# Side-chain changes in a minibinder against a DinB-like protein

The target is a DinB-like domain-containing protein from Micromonosporaceae.

Target sequence: MPLRDQPAQEPFESRDLELGAALGAWSEAQTLFQLELLGPLDAPGMDPTWLLRVVGHVLQAELVLFYGPHVDVSAFRSTRPEDGLYVGGETDITPSRLTEMLDELAAVEEGDAMPNWLCPAPDY

Starting binder: MKQSKSRKRFERLLKIFKKYEKKLKKDPKNPDKIFEKYEKELEEFFEEILEKAKKEEDIEEKQQLKMTKHILKRAPYHYMKKLKKKIKQ

Modelled complex:
């Protein structure tokens, strides 16, 4: 039987499924933080949104994975909250890049410096 | 257990998103008025968070509120801006 090809797969947000899976897998394997993962938060006809909050002894951060595979991150050091917020984000990210960014947050919790993509929040 | 305030704030924000996305897709000929109402409702929501942060004396709690505001504010404007461009084509 020839299967009716392709109509169900092409509008599929396969990148969004892969990104959501990567975020979920990282969250399940991760032991350094208290985590709150919210998603997929669908809007009809739009990419899913995922919201992740991580709380550690050294670092607190929130991440949004949003439409057009954008990620935004905001963080501060729980040990030095007076240093203020660090912010960063990337567009057109891949699952491997998302995982790398998340692993870099875990590295900060373990004592590393803030990754270079997290910058002090601008004055505005 | 104390329910996450961040979860409730995210859920409120997503309800606002879904409300105006639906209106915009249903009536794409007048996107500017829909965006204006969306922006006003977002401003009210974010002003609530900002006022809480101003009054908060615990520096860690203040940063948590500012962190949440930053995350919630940037993505919604980016999303609606892209949708507005797509419809105006």

All structures and binding outcomes described here come from computation, not from experiment.

## Helix 3 against the target's strands

The first mutant combines K25L in binder helix 1 with I71H in helix 3, and predicted affinity holds steady. Leu25 gives up a hydrogen bond to the backbone of target Gly45. His71 keeps part of isoleucine's packing and hydrogen-bonds to target Asp72 and Ser74, which may compensate. The starting design remains the baseline.

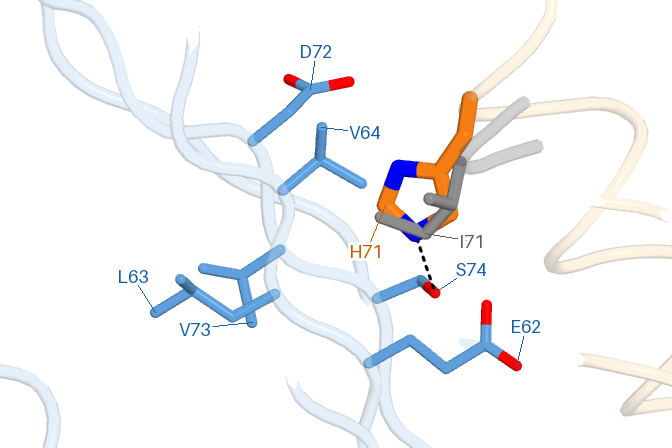
I71H near target Val64, Asp72 and Ser74, with the old side chain gray, the new one orange and target residues blue. The close-ups each come from a single predicted structure, whose polar contacts are dashed; the description keeps to bonds found in a majority of the models.

Together, K25H, T68I, H70F and R74F are predicted to destabilize the complex. Ile68 lacks the hydroxyl that bonded to target Glu62, Phe70 keeps target Val87 but leaves Ser74, and neither His25 nor Phe74 holds a lasting contact. The binder also shifts. Lost polar interactions are a plausible cause, though no change is isolated.

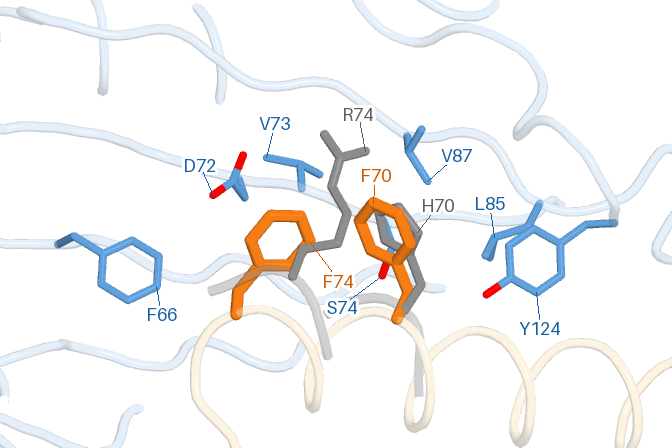
H70F and R74F beside target Asp72, Ser74 and Val87.

Pairing Q63M with H70Y, both in helix 3, is predicted to boost binding. As the binder repositions, Met63 trades glutamine's hydrogen bond to the backbone of target Pro81 for contact with Gly84 and Leu85, while retaining Phe76. Methionine plausibly suits this largely nonpolar patch, although Tyr70, which keeps histidine's partners, may also contribute. This mutant becomes the baseline.

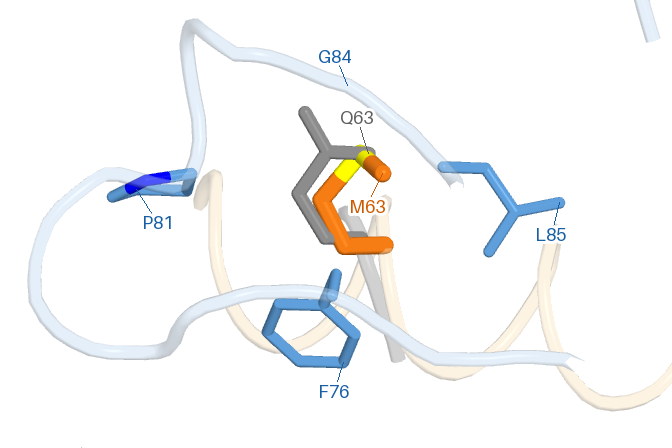
Q63M among target Phe76, Pro81, Gly84 and Leu85.

## Helix 3 and the flanking loops

With Y38M, E60I, Y70E and K82Q, the predicted effect is neutral. Position 38, in helix 2, lies off the interface. Ile60 exchanges a hydrogen bond to target Gln60 for packing against Ser78 and Pro81. Glu70 leaves target Ser74 and Val87 for Leu85, and Gln82 turns a salt bridge with target Asp47 into a hydrogen bond. Gains and losses may cancel, and the baseline stays.

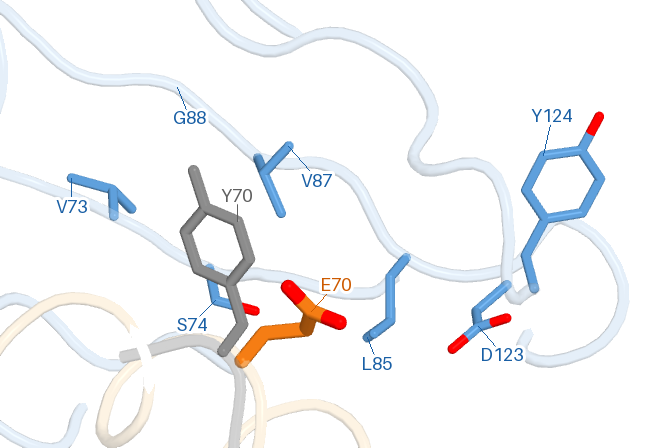
Y70E with target Ser74, Leu85 and Val87.

Near the end of helix 3, Y79A and K82E leave predicted binding about the same and are not kept. Ala79 still reaches target Met46, though not Gly45, while Glu82 loses the Asp47 salt bridge and rests against target Tyr67. Neither the ring nor the positive charge appears essential.

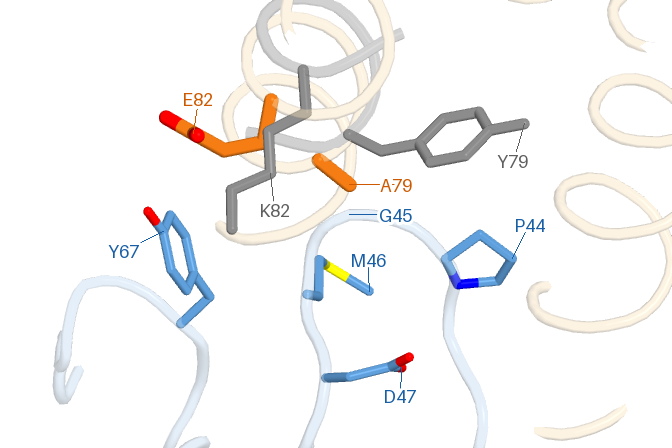
Y79A and K82E near target Met46, Asp47 and Tyr67.

Predicted affinity falls when K66E, K73V and K85L are made in helix 3. Binder positions 73 and 85 have no persistent partner before or after. Lys66 grazes target Leu85 and Tyr124, whereas Glu66 grazes only Leu85, and binder Arg74 loses target Phe66. These small differences do not clearly explain the result.

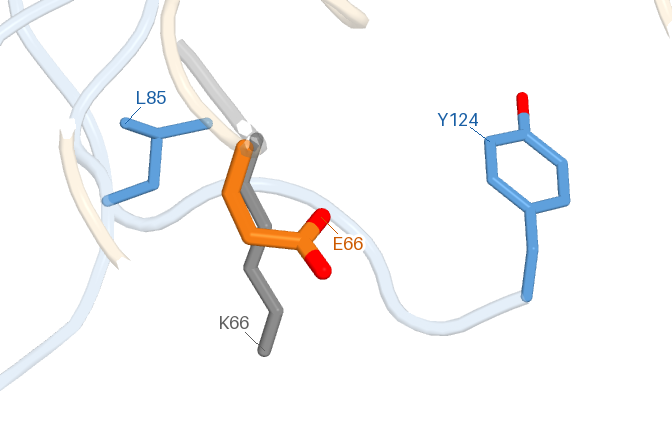
K66E beside target Leu85 and Tyr124.

The combination of L14E, I59L and Y70E is expected to hurt binding. In helix 1, Glu14 keeps target Leu41 but loses Met46. Leu59 meets target Pro81 as isoleucine did, and Glu70 again leaves target Ser74 and Val87. Reduced nonpolar packing may matter, but Y70E also appeared in a neutral mutant, so blame is uncertain.

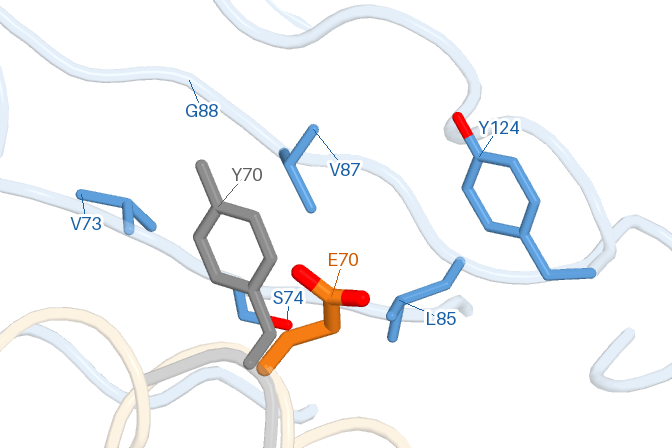
Y70E amid target Ser74, Leu85, Val87 and Tyr124.

K66W, I71S, K82A and K85R produce no clear change in predicted stability. Ser71 surrenders isoleucine's broad packing for a hydrogen bond to target Glu62, and Ala82 trades the salt bridge for contact with target Met46. The binder moves, with Trp66 lying against target Asp123 and Tyr124 and Arg85 bonding to target Tyr67. These additions may offset the losses, and the baseline stands.

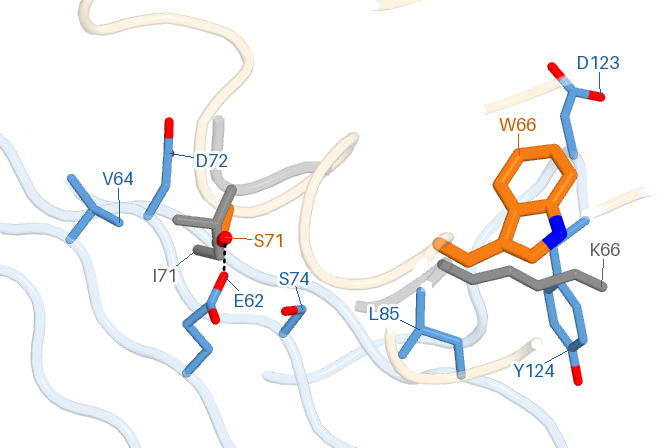
I71S and K66W with target Glu62, Val64, Asp123 and Tyr124.

For A75Q, Y79N and K82Y, the predicted effect is negative. Ala75 sits against target Phe66, whereas the longer, polar Gln75 meets target Val64 instead. Asn79 loses target Gly45, and Tyr82 replaces the salt bridge with packing against target Met46 and Tyr67. Since positions 79 and 82 tolerated other replacements, Gln75 is a reasonable but unproven suspect.

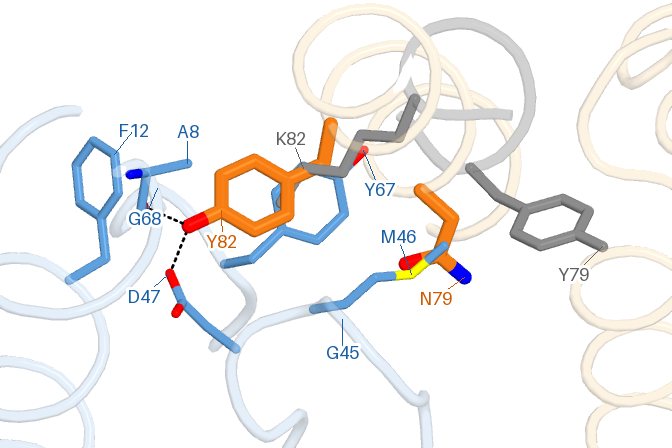
K82Y and Y79N near target Gly45, Met46, Asp47 and Tyr67.

## Helix 1 and the target's leucine patch

F10L and F17L in helix 1, together with A75V, are predicted to stabilize the complex. Leu10 retains target Leu41 and Leu51 but loses Thr49, Leu17 keeps target Met46, and Val75 only brushes target Met46, Val64 and Phe66. Binder Gln64 gains a hydrogen bond to target Arg53. Leucines may fit this surface more easily than rigid rings, though the contacts give no clear explanation. All three changes enter the baseline.

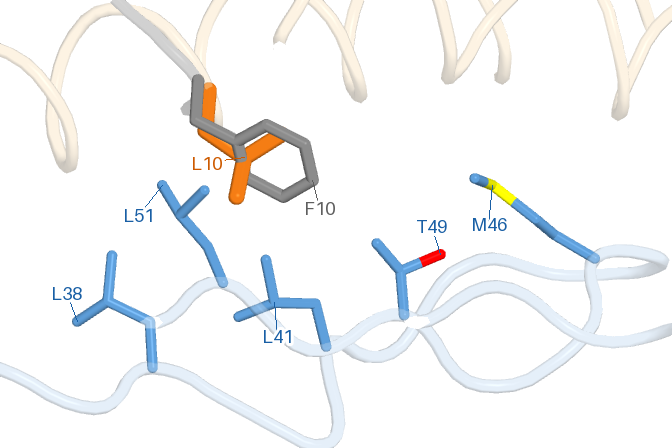
F10L among target Leu38, Leu41, Thr49 and Leu51.

With S6L, K25Q, K26E and E61K, predicted affinity rises. Ser6, early in helix 1, scarcely reaches the target, whereas Leu6 lies against target Leu38, Leu51 and Arg53. The other changed positions make no lasting contact, so an extended hydrophobic patch is the likeliest explanation. Binder Thr68 also takes over the hydrogen bond to target Arg53. The whole set is carried forward.

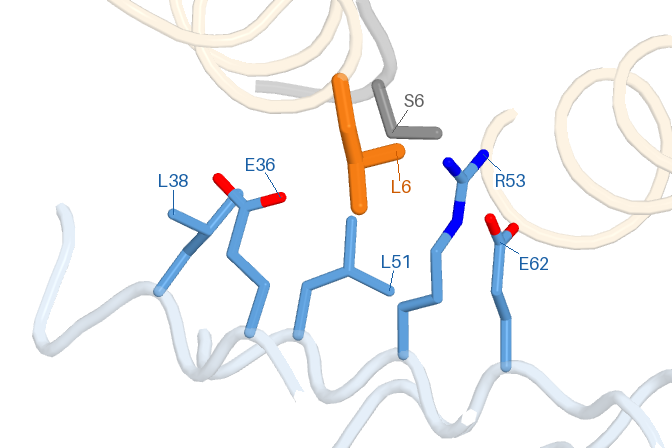
S6L beside target Leu38, Leu51 and Arg53.

## The rim of the interface

E60I and K82Q are expected to neither help nor hurt, and are set aside. Ile60 again swaps the hydrogen bond to target Gln60 for contact with Ser78 and Pro81, apparently an even trade. Lys82, which in this baseline leans on target Tyr67, gives way to a glutamine touching target Met46.

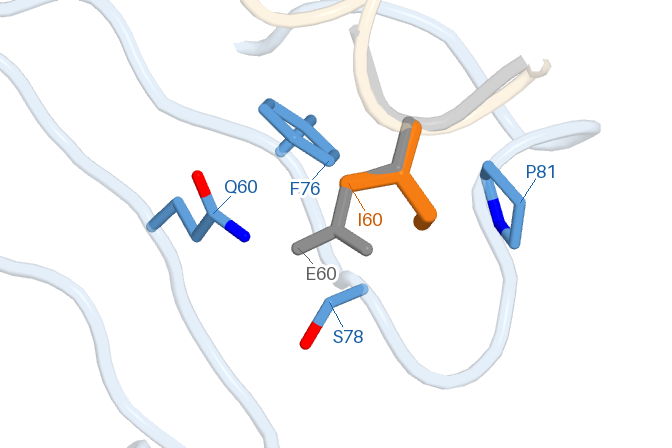
E60I with target Gln60, Phe76, Ser78 and Pro81.

Predicted affinity stays level with E21F in helix 1 and H78W and K82M in helix 3. Phe21 adds contact with target Gly45, Trp78 reaches target Thr91 and hydrogen-bonds to Asp72, and Met82 adds target Met46. The extra contacts bring no evident benefit, so the baseline is retained.

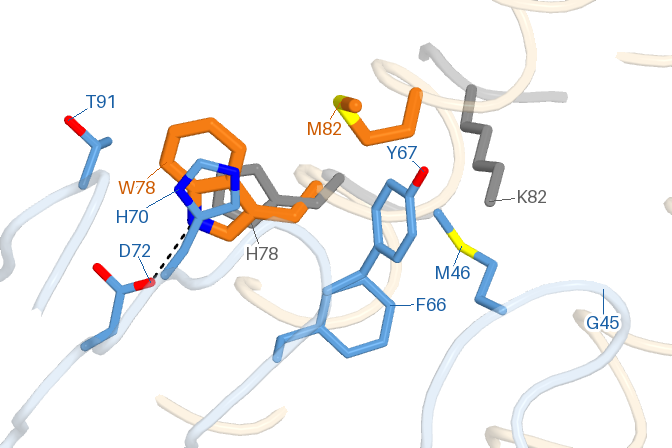
H78W and K82M near target Met46, Phe66, Tyr67, Asp72 and Thr91.

A mutant carrying E60L, M63R, Y70H and K82Q is predicted to bind much like the baseline, which it does not replace. Leu60 moves from target Gln60 and Phe76 to Ser78 and Pro81. Arg63 loses target Leu85 but keeps Phe76 and bonds to the Pro81 backbone, its long chain perhaps standing in for methionine. His70 loses tyrosine's contact with target Tyr124, while Gln82 stays on target Tyr67.

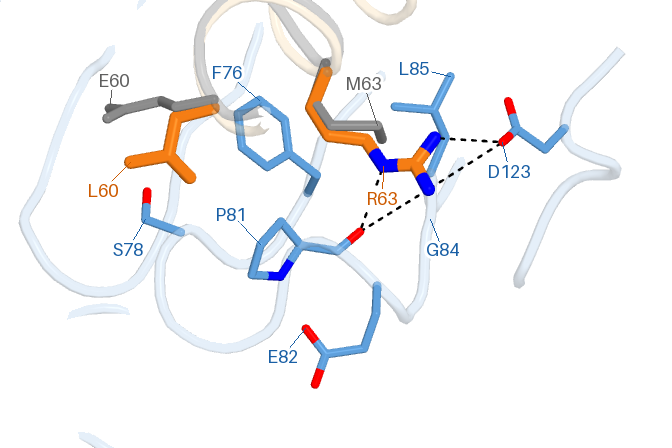
M63R and E60L among target Phe76, Ser78, Pro81 and Gly84.

L14E, E21G and K73E are together predicted to boost binding. Glu14 preserves leucine's contact with target Leu41 and adds a hydrogen bond to the Asp42 backbone. In helix 3, Glu73 hydrogen-bonds to target Tyr124, which lysine only skimmed. Gly21 largely releases target Pro44, which binder Gln25 now meets. The new bonds may explain the gain. Unlike in the earlier L14E mutant, the accompanying changes spare Tyr70, and Leu14 has no contact with target Met46 to lose. This mutant becomes the baseline.

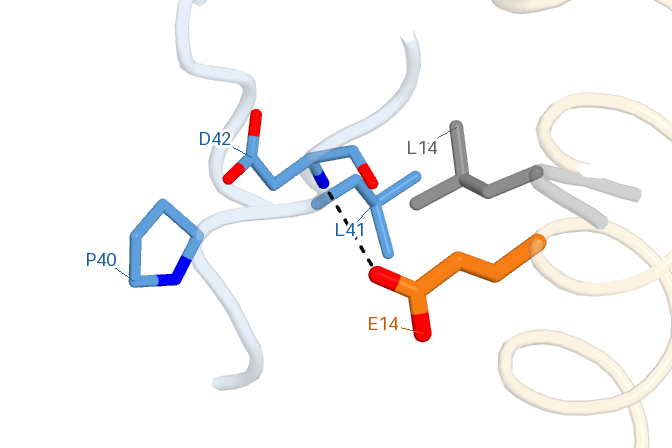
L14E beside target Pro40, Leu41 and Asp42.

On this baseline, E60I and K82Q leave predicted affinity essentially unchanged and are not adopted. Ile60 repeats its exchange of a hydrogen bond for packing. Lys82 here forms a salt bridge with target Asp47, and Gln82 substitutes hydrogen bonds to the same residue, which may serve equally well.

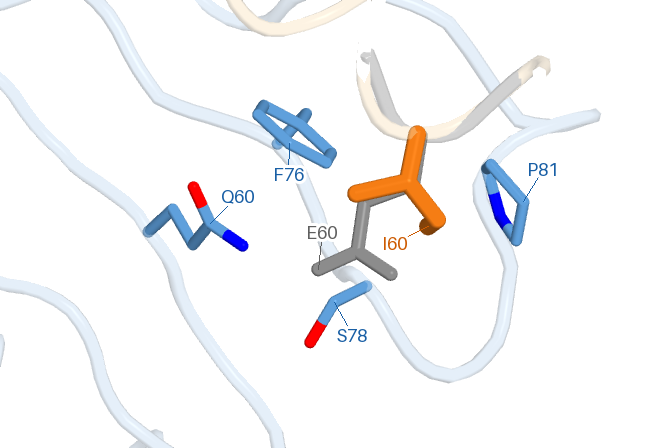
E60I near target Gln60, Phe76, Ser78 and Pro81.

## The interface as a whole

The best design carries S6L, F10L, L14E, F17L, E21G, K25Q, K26E, E61K, Q63M, H70Y, K73E and A75V. Its predicted binding is far better than the starting design's, and its interface is modelled with confidence.

Best design: MKQSKLRKRLERLEKILKKYGKKLQEDPKNPDKIFEKYEKELEEFFEEILEKAKKEEDIEKKMQLKMTKYILERVPYHYMKKLKKKIKQ

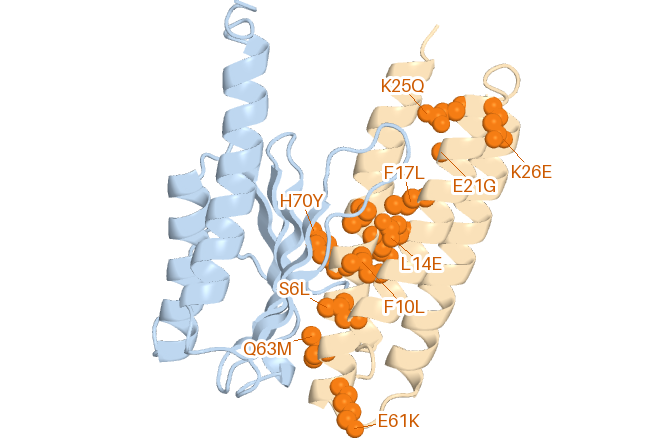
The whole complex, with the target pale blue, the binder pale orange and side chains that differ from the start as orange spheres.

On helix 1, the predictions favor leucines at positions 6, 10 and 17, covering target Leu38, Leu41, Met46 and Leu51. On helix 3, they favor Met63 against target Phe76 and Leu85, with Met67 (never varied), Tyr70 and Ile71 spread across the target's strands. Polar partners complete the interface: Thr68 for target Arg53 and Glu62, Arg74 for target Asp72, Glu73 for target Tyr124 and, depending on context, Glu14 for the backbone of target Asp42. Because changes came in groups, these individual preferences remain inferences.

Binder positions 60 and 82 accept varied side chains, and added bulk at 21 and 78 brings no predicted gain. The predictions disfavor stripping polar groups from positions 68, 70 and 74 together, and suggest caution with glutamate at 66 or glutamine in place of a small nonpolar residue at 75.